Antibody substitutions against a DUF1330 domain-containing protein

The binder covers a mostly helical surface of a DUF1330 domain-containing protein from Pseudomonadota, where two stretches of the chain display charged side chains alongside alanine and proline.

Target sequence: MAAYLIADVDITDAAVFEEYRRDVPATEARYGGRYIARGGATKVLEGDWEPHRLVIVEFPNMASLMEWYDSPEYGRLKAIRERSARTRIIALEGMIPTD

The binder is an antibody Fv, with its heavy and light chains each numbered sequentially.

Starting design: VH: EVQLVQSGAEVKKPGESLKISCKGSGYTSTNRWIAWVRQMPGKGLEWMGMIAPLVSYTRYSPSFQGQVTISADKSITTAYLQWSSLKASDTAMYYCAREDSPTSHSLFYWGQGTLVTVSS VL: DIVMTQTPLSSPVTLGQPASISCRSSQSLLYSNGNNSLSWLQQRPGQPPRLLIYKASNRASGVPDRFSGSGAGTDFTLKISRVEAEDVGVYYCMQGLDEPYTFGGGTKVEIK

A model of the two together, with the target as the first chain:
Amino acid sequence: MAAYLIADVDITDAAVFEEYRRDVPATEARYGGRYIARGGATKVLEGDWEPHRLVIVEFPNMASLMEWYDSPEYGRLKAIRERSARTRIIALEGMIPTD
Amino acid sequence: EVQLVQSGAEVKKPGESLKISCKGSGYTSTNRWIAWVRQMPGKGLEWMGMIAPLVSYTRYSPSFQGQVTISADKSITTAYLQWSSLKASDTAMYYCAREDSPTSHSLFYWGQGTLVTVSS
Amino acid sequence: DIVMTQTPLSSPVTLGQPASISCRSSQSLLYSNGNNSLSWLQQRPGQPPRLLIYKASNRASGVPDRFSGSGAGTDFTLKISRVEAEDVGVYYCMQGLDEPYTFGGGTKVEIK
Repeated sequence: MAAYLIADVDITDAAVFEEYRRDVPATEARYGGRYIARGGATKVLEGDWEPHRLVIVEFPNMASLMEWYDSPEYGRLKAIRERSARTRIIALEGMIPTD
Repeated sequence: EVQLVQSGAEVKKPGESLKISCKGSGYTSTNRWIAWVRQMPGKGLEWMGMIAPLVSYTRYSPSFQGQVTISADKSITTAYLQWSSLKASDTAMYYCAREDSPTSHSLFYWGQGTLVTVSS
Repeated sequence: DIVMTQTPLSSPVTLGQPASISCRSSQSLLYSNGNNSLSWLQQRPGQPPRLLIYKASNRASGVPDRFSGSGAGTDFTLKISRVEAEDVGVYYCMQGLDEPYTFGGGTKVEIK
């Protein structure tokens, strides 16, 4: 089953955050991750959830997502993100792809 | 089986450009990182940097930043190491190496090496 | 940069006897995911490096069981239980935790 990293990122220091944004894709790809959405425009259709920067990354499975999240190469970038943004991040288990 | 085959030995003069190659075969994934490692004559090993070919992303050791260019062509699984202007101090053996698993953080597969000699 | 210090510089060994090589890192290679990002490489004369050990203690495929790795954190050891003629060469430890990735200075194993 594919797994999805879903992040709502409120950037508080754009200059510092750019280092994270530039470097993080290679760490995700190393573990089989690929972007589904990366800061695209959002429209609020219902409710009071107003996301800032919304990111969705698909991984081959939850294990690969967690190996990436727990990796030392991501750990360095996580520190950069934490001092340059406020984030809410979840890992979501997906469905088996039909094909 | 995984193989890394490097381009042949080079004899160059200072100031000349050079691009050497590392061609991988025997694997189906291009998401592994390829590293370049220098070994100066009679010396140990130095990590120069690496490339994630799938996303065309490159990392350099600070000692080599601005001194060389690492690139790749993921369609044929070839990585390159390139100098715009060689120096005599670039005389060394250059290896490419590839990971097997991202969690190992180790260089499982090594090319045969490319000897670069720079002398007047 | 993480500094990797190998001892001894040279290890002359009688054929059939054990050899032991030490590697010390300037900071812990044990990450919160439980991995020690330490590998051991062998370079026989005139040949490229070859991976022997990864994650401190795991033998790579095709490596004889006379090679073993041990240690954690900052102190690691490579042991050859019975040195054979083909084991002559230079051995390097390498850390893969933090960029730039770095190697020890090497230990030359030779038959005396």

All structures and outcomes here come from computer prediction, and none was measured. Each round is compared with the working design, the best variant up to that point.

Heavy Trp33, in CDR-H1, rests against target Ala26 and Arg30. Would you expect heavy p.Trp33Phe to help the binder engage? No, it is predicted to hinder engagement. The variant has no reliable pose, though the smaller ring may fill this space less well.

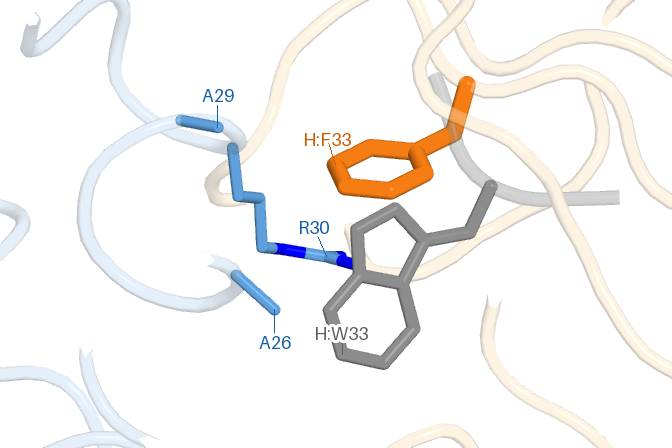
Heavy p.Trp33Phe is shown with the old side chain gray, the new one orange, and target Ala26, Ala29 and Arg30 blue. The close-ups each come from a single predicted structure, whose polar contacts are dashed; the text follows the consensus of the predictions, so the two can differ.

Heavy Tyr57, in CDR-H2, lies against target Asp23 and Ala26 and hydrogen-bonds to the aspartate. Does heavy p.Tyr57Lys hold on as well? No, its predicted hold is far weaker, and its placement is uncertain. A positive charge near Asp23 apparently cannot replace the ring's packing.

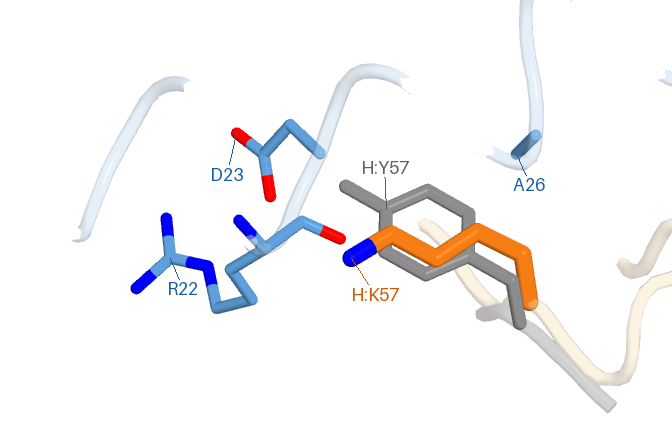
Heavy p.Tyr57Lys is overlaid on the earlier design's pose, beside target Arg22, Asp23 and Ala26.

Heavy p.Trp33Tyr puts a phenol in place of the indole touching target Ala26 and Arg30. Does it bind better or worse? Far worse, by prediction. No dependable pose emerges, but with its present neighbours this position seems to need the larger ring.

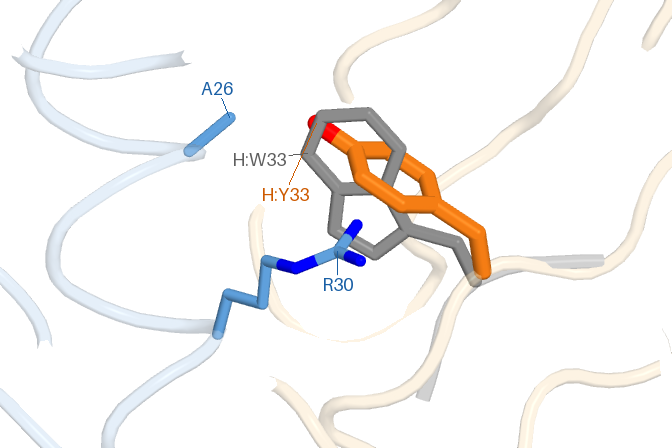
Heavy p.Trp33Tyr is overlaid on the earlier design's pose, beside target Ala26 and Arg30.

Light Ser37, in CDR-L1, makes no consistent contact with the target. Is light p.Ser37Tyr tolerated without loss of affinity? Yes, predicted affinity even improves greatly, and this becomes the working design. The tyrosine reaches target Pro72, and aromatic rings pack well against proline, which probably explains the gain. Elsewhere, heavy Pro102 adds a backbone hydrogen bond to target Tyr31, and heavy Arg59 is no longer near the like charge of target Arg22. Heavy His105 stops packing against target Glu73 but keeps its hydrogen bond there.

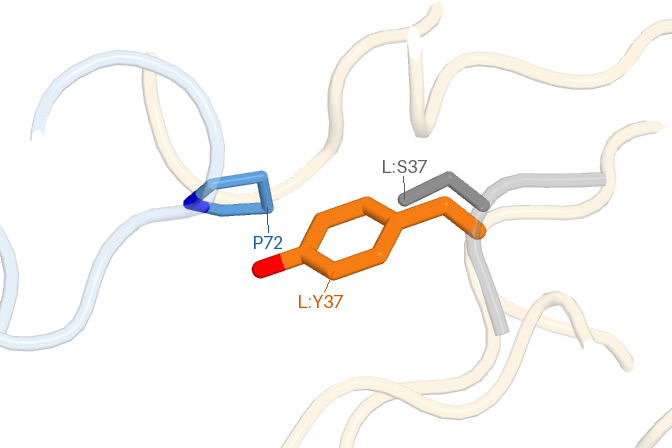
Light p.Ser37Tyr is shown with target Pro72.

With light Tyr37 now against target Pro72, would you expect light p.Tyr37Trp to help? No, it should hinder engagement severely. The complex cannot be modelled with confidence; perhaps the indole is too bulky for the space tyrosine fills.

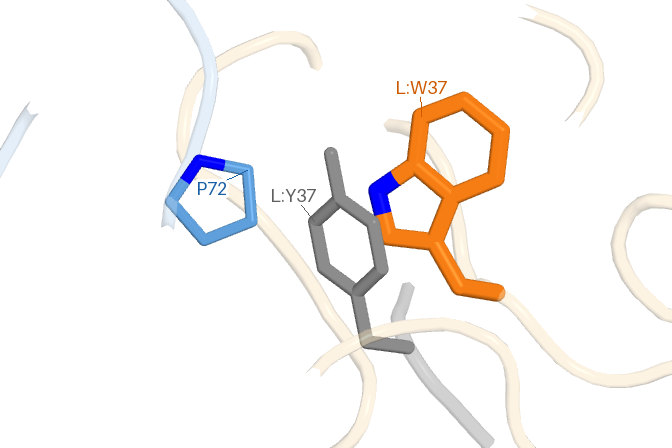
Light p.Tyr37Trp is shown with target Pro72.

Heavy Tyr57 still leans on target Asp23 and Ala26. Does heavy p.Tyr57Arg hold on as well as the working design? No, it is predicted to hold less well. The arginine keeps the Ala26 contact but trades Asp23 for target Arg22, touching it and hydrogen-bonding to its backbone. This brings two positive charges together, which, along with the missing ring, probably outweighs the new bond.

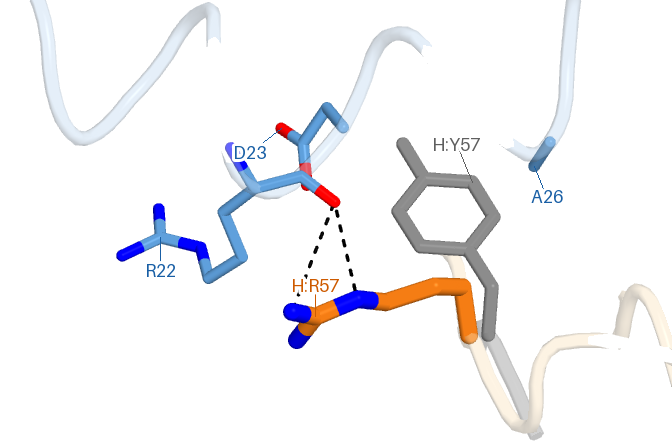
Heavy p.Tyr57Arg is shown with target Arg22, Asp23 and Ala26.

Heavy Asn31 hydrogen-bonds to the backbone of target Ala29, while light Asn33 touches target Asp70 and bonds to its backbone. Is binding better or worse with heavy p.Asn31Val + light p.Asn33Leu? Computed binding drops sharply. The valine meets target Ala29 and Arg30 and the leucine meets Asp70, but both hydrogen bonds vanish. Heavy Arg32 gains a bond to the target Arg30 backbone and light Tyr31 reaches target Asp70, while heavy Trp33 loses target Ala26. Covering polar backbone groups with nonpolar side chains may be the cost, although this round cannot separate the two substitutions.

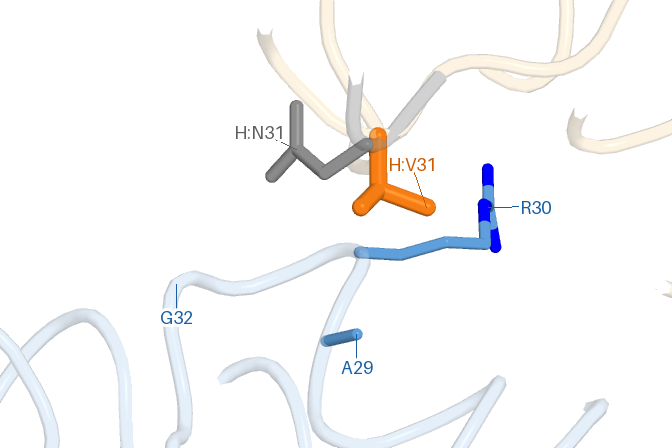
Heavy p.Asn31Val is shown with target Ala29, Arg30 and Gly32.

Heavy His105, in CDR-H3, sits against target Pro72 and hydrogen-bonds to target Glu73. Is heavy p.His105Ile tolerated? No, much of the predicted affinity is lost. Isoleucine gives up both partners and touches target Arg30 instead, suggesting that the position benefits from a ring able to pack and donate a hydrogen bond at once.

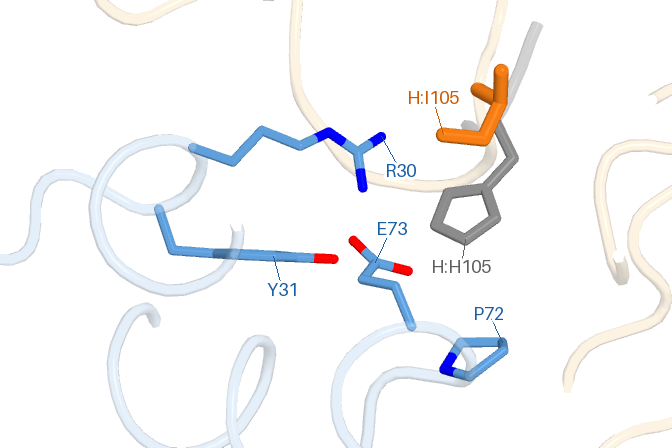
Heavy p.His105Ile is shown with target Arg30, Tyr31, Pro72 and Glu73.

Heavy Thr103 contacts target Glu67, and light Tyr37 contacts target Pro72. Would you expect heavy p.Thr103Ser + light p.Tyr37Leu to help? No, modelled engagement is far poorer, with no trustworthy pose. Losing either the methyl group or the aromatic face could loosen the packing, and their shares are unknown.

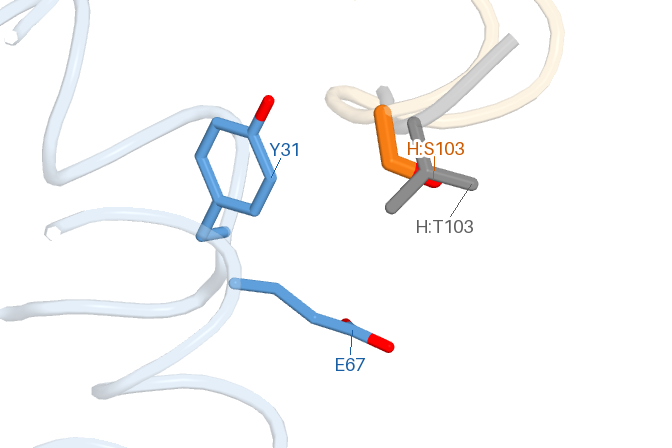
Heavy p.Thr103Ser is overlaid on the earlier design's pose, beside target Tyr31 and Glu67.

Heavy Ala52 only grazes target Ala26, while heavy Glu99 forms a salt bridge with target Arg30. Does heavy p.Ala52Tyr + heavy p.Glu99Asn hold on as well as before? No, the predicted hold is much weaker, and the new contacts are unresolved. Neutral asparagine cannot keep the salt bridge and tyrosine may crowd the helix, so either could be responsible.

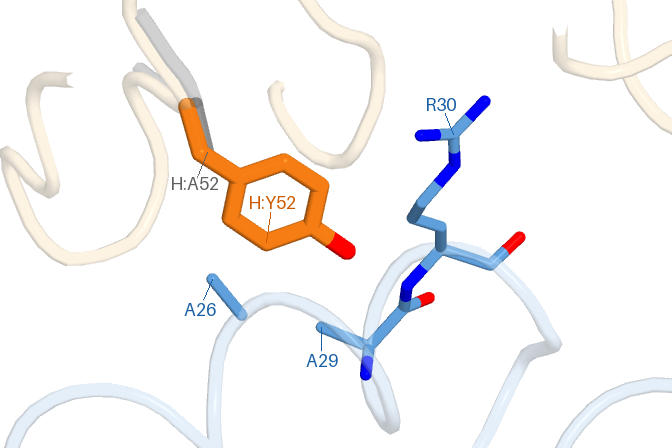
Heavy p.Ala52Tyr is overlaid on the earlier design's pose, beside target Ala26, Ala29 and Arg30.

Heavy p.Asn31Met + heavy p.Ala52Tyr replaces the asparagine bonded to the target Ala29 backbone and the alanine brushing target Ala26. Does this variant bind better or worse? It is predicted to bind far worse, and cannot be placed reliably. Two poor variants now share heavy Tyr52, which casts suspicion on its bulk, but methionine also forfeits a hydrogen-bonding amide.

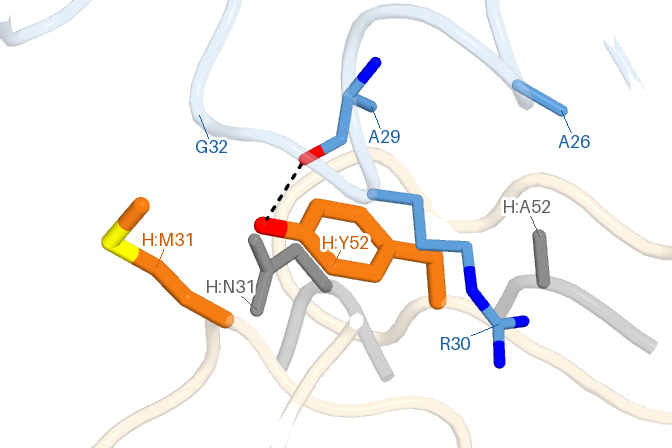
Heavy p.Asn31Met + heavy p.Ala52Tyr is shown with target Ala26, Ala29, Arg30 and Gly32.

Is light p.Tyr37Arg, which replaces the ring against target Pro72, tolerated without loss of affinity? No, expected affinity falls steeply. There is no credible pose to inspect, but a flexible, charged chain is plausibly a poor match for proline.

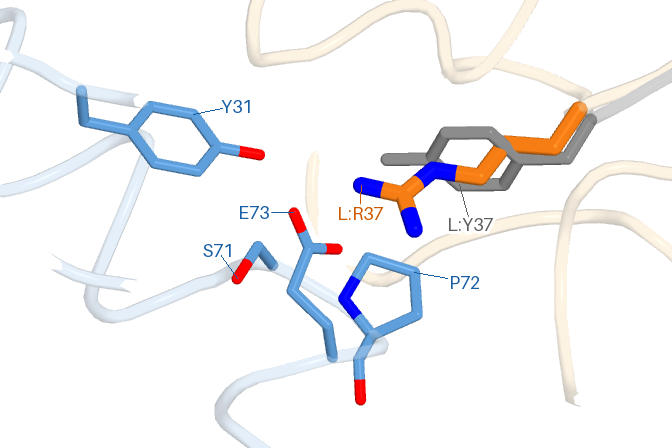
Light p.Tyr37Arg is overlaid on the earlier design's pose, beside target Tyr31, Ser71, Pro72 and Glu73.

Heavy Thr103, in CDR-H3, rests on target Glu67. Would you expect heavy p.Thr103Arg to help? No, it should strongly hinder engagement, despite the opposite charges. The pose is too uncertain to show why; there may be room for only a short side chain.

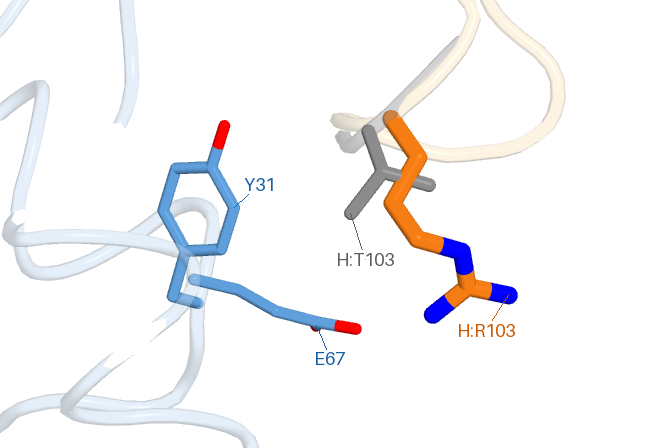
Heavy p.Thr103Arg is shown with target Tyr31 and Glu67.

Heavy Ala52, in CDR-H2, scarcely reaches target Ala26. Does heavy p.Ala52Leu hold on as well as before? Yes, it is predicted to hold even better, and it joins the working design. Leucine packs against target Ala26 and Arg30, probably filling space that alanine leaves empty without the rigid bulk of tyrosine. Heavy Arg32 also gains a hydrogen bond to the target Arg30 backbone, while heavy Trp33 loses touch with target Ala26.

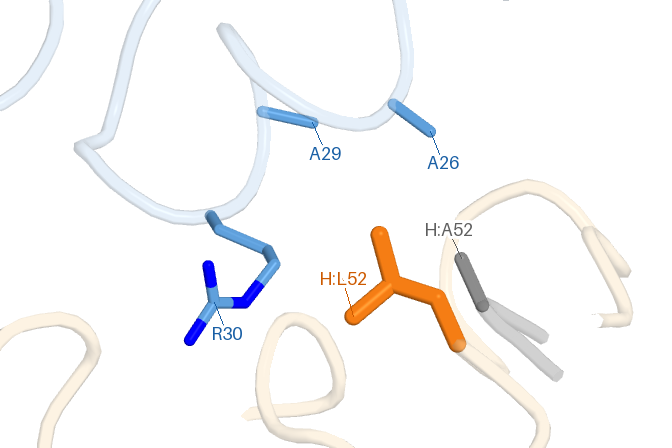
Heavy p.Ala52Leu is shown with target Ala26, Ala29 and Arg30.

Heavy Trp33 now contacts only target Arg30, and heavy Val55 lies on target Ala26. Does heavy p.Trp33Tyr + heavy p.Val55Leu bind better or worse? Predicted binding improves, and both substitutions are kept. Tyrosine retains the Arg30 contact, while leucine covers target Pro25 as well as Ala26. The same tyrosine fares badly on the starting design, so heavy Leu52 may make a smaller ring acceptable by taking over the Ala26 contact. The longer reach of heavy Leu55 may also contribute, and neither substitution can be credited alone.

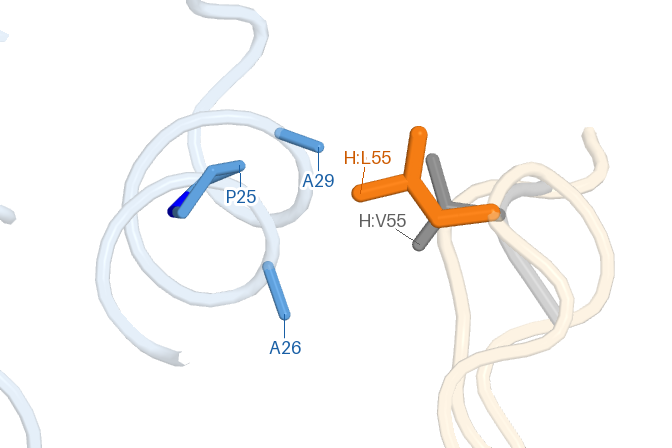
Heavy p.Val55Leu is shown with target Pro25, Ala26 and Ala29.

The best design overall carries heavy p.Trp33Tyr + heavy p.Ala52Leu + heavy p.Val55Leu + light p.Ser37Tyr. It ranks far above the start, and its interface is predicted with confidence.

Final design: VH: EVQLVQSGAEVKKPGESLKISCKGSGYTSTNRYIAWVRQMPGKGLEWMGMILPLLSYTRYSPSFQGQVTISADKSITTAYLQWSSLKASDTAMYYCAREDSPTSHSLFYWGQGTLVTVSS VL: DIVMTQTPLSSPVTLGQPASISCRSSQSLLYSNGNNYLSWLQQRPGQPPRLLIYKASNRASGVPDRFSGSGAGTDFTLKISRVEAEDVGVYYCMQGLDEPYTFGGGTKVEIK

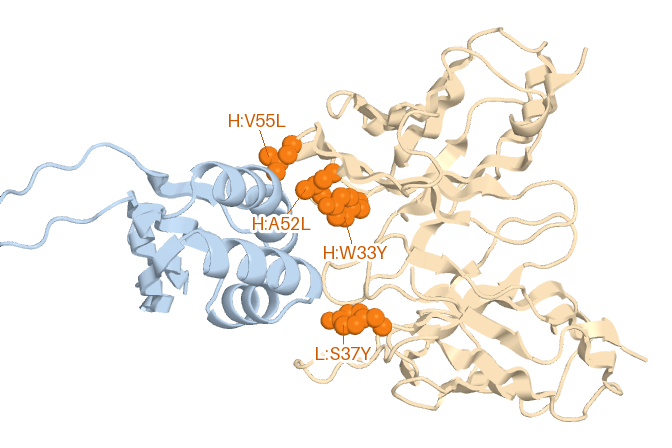
The whole final complex is shown with the target pale blue, the binder pale orange, and side chains that differ from the start as orange spheres.

What does this target want from a binder? Over target Pro25, Ala26 and Arg30, the predictions favor medium-sized nonpolar side chains beside an aromatic ring: heavy Leu52, with heavy Leu55 and Tyr33 as a pair. Heavy Tyr57 is preferred over lysine or arginine next to target Asp23. Around target Pro72, they favor light Tyr37 and heavy His105, which also bonds to target Glu73.

The best model also keeps salt bridges from heavy Glu99 to target Arg30 and from heavy Arg59 to target Asp23, plus bonds to the target backbone from heavy Asn31, Arg32 and Pro102 and light Asn33, though none of these is tested alone. The predictions argue against tryptophan or arginine at light 37, arginine at heavy 103, isoleucine at heavy 105, and shrinking heavy Trp33 while its neighbours stay as they start. Less certainly, since the evidence comes from paired substitutions, they also discourage tyrosine at heavy 52 and nonpolar replacements for the backbone-bonding asparagines.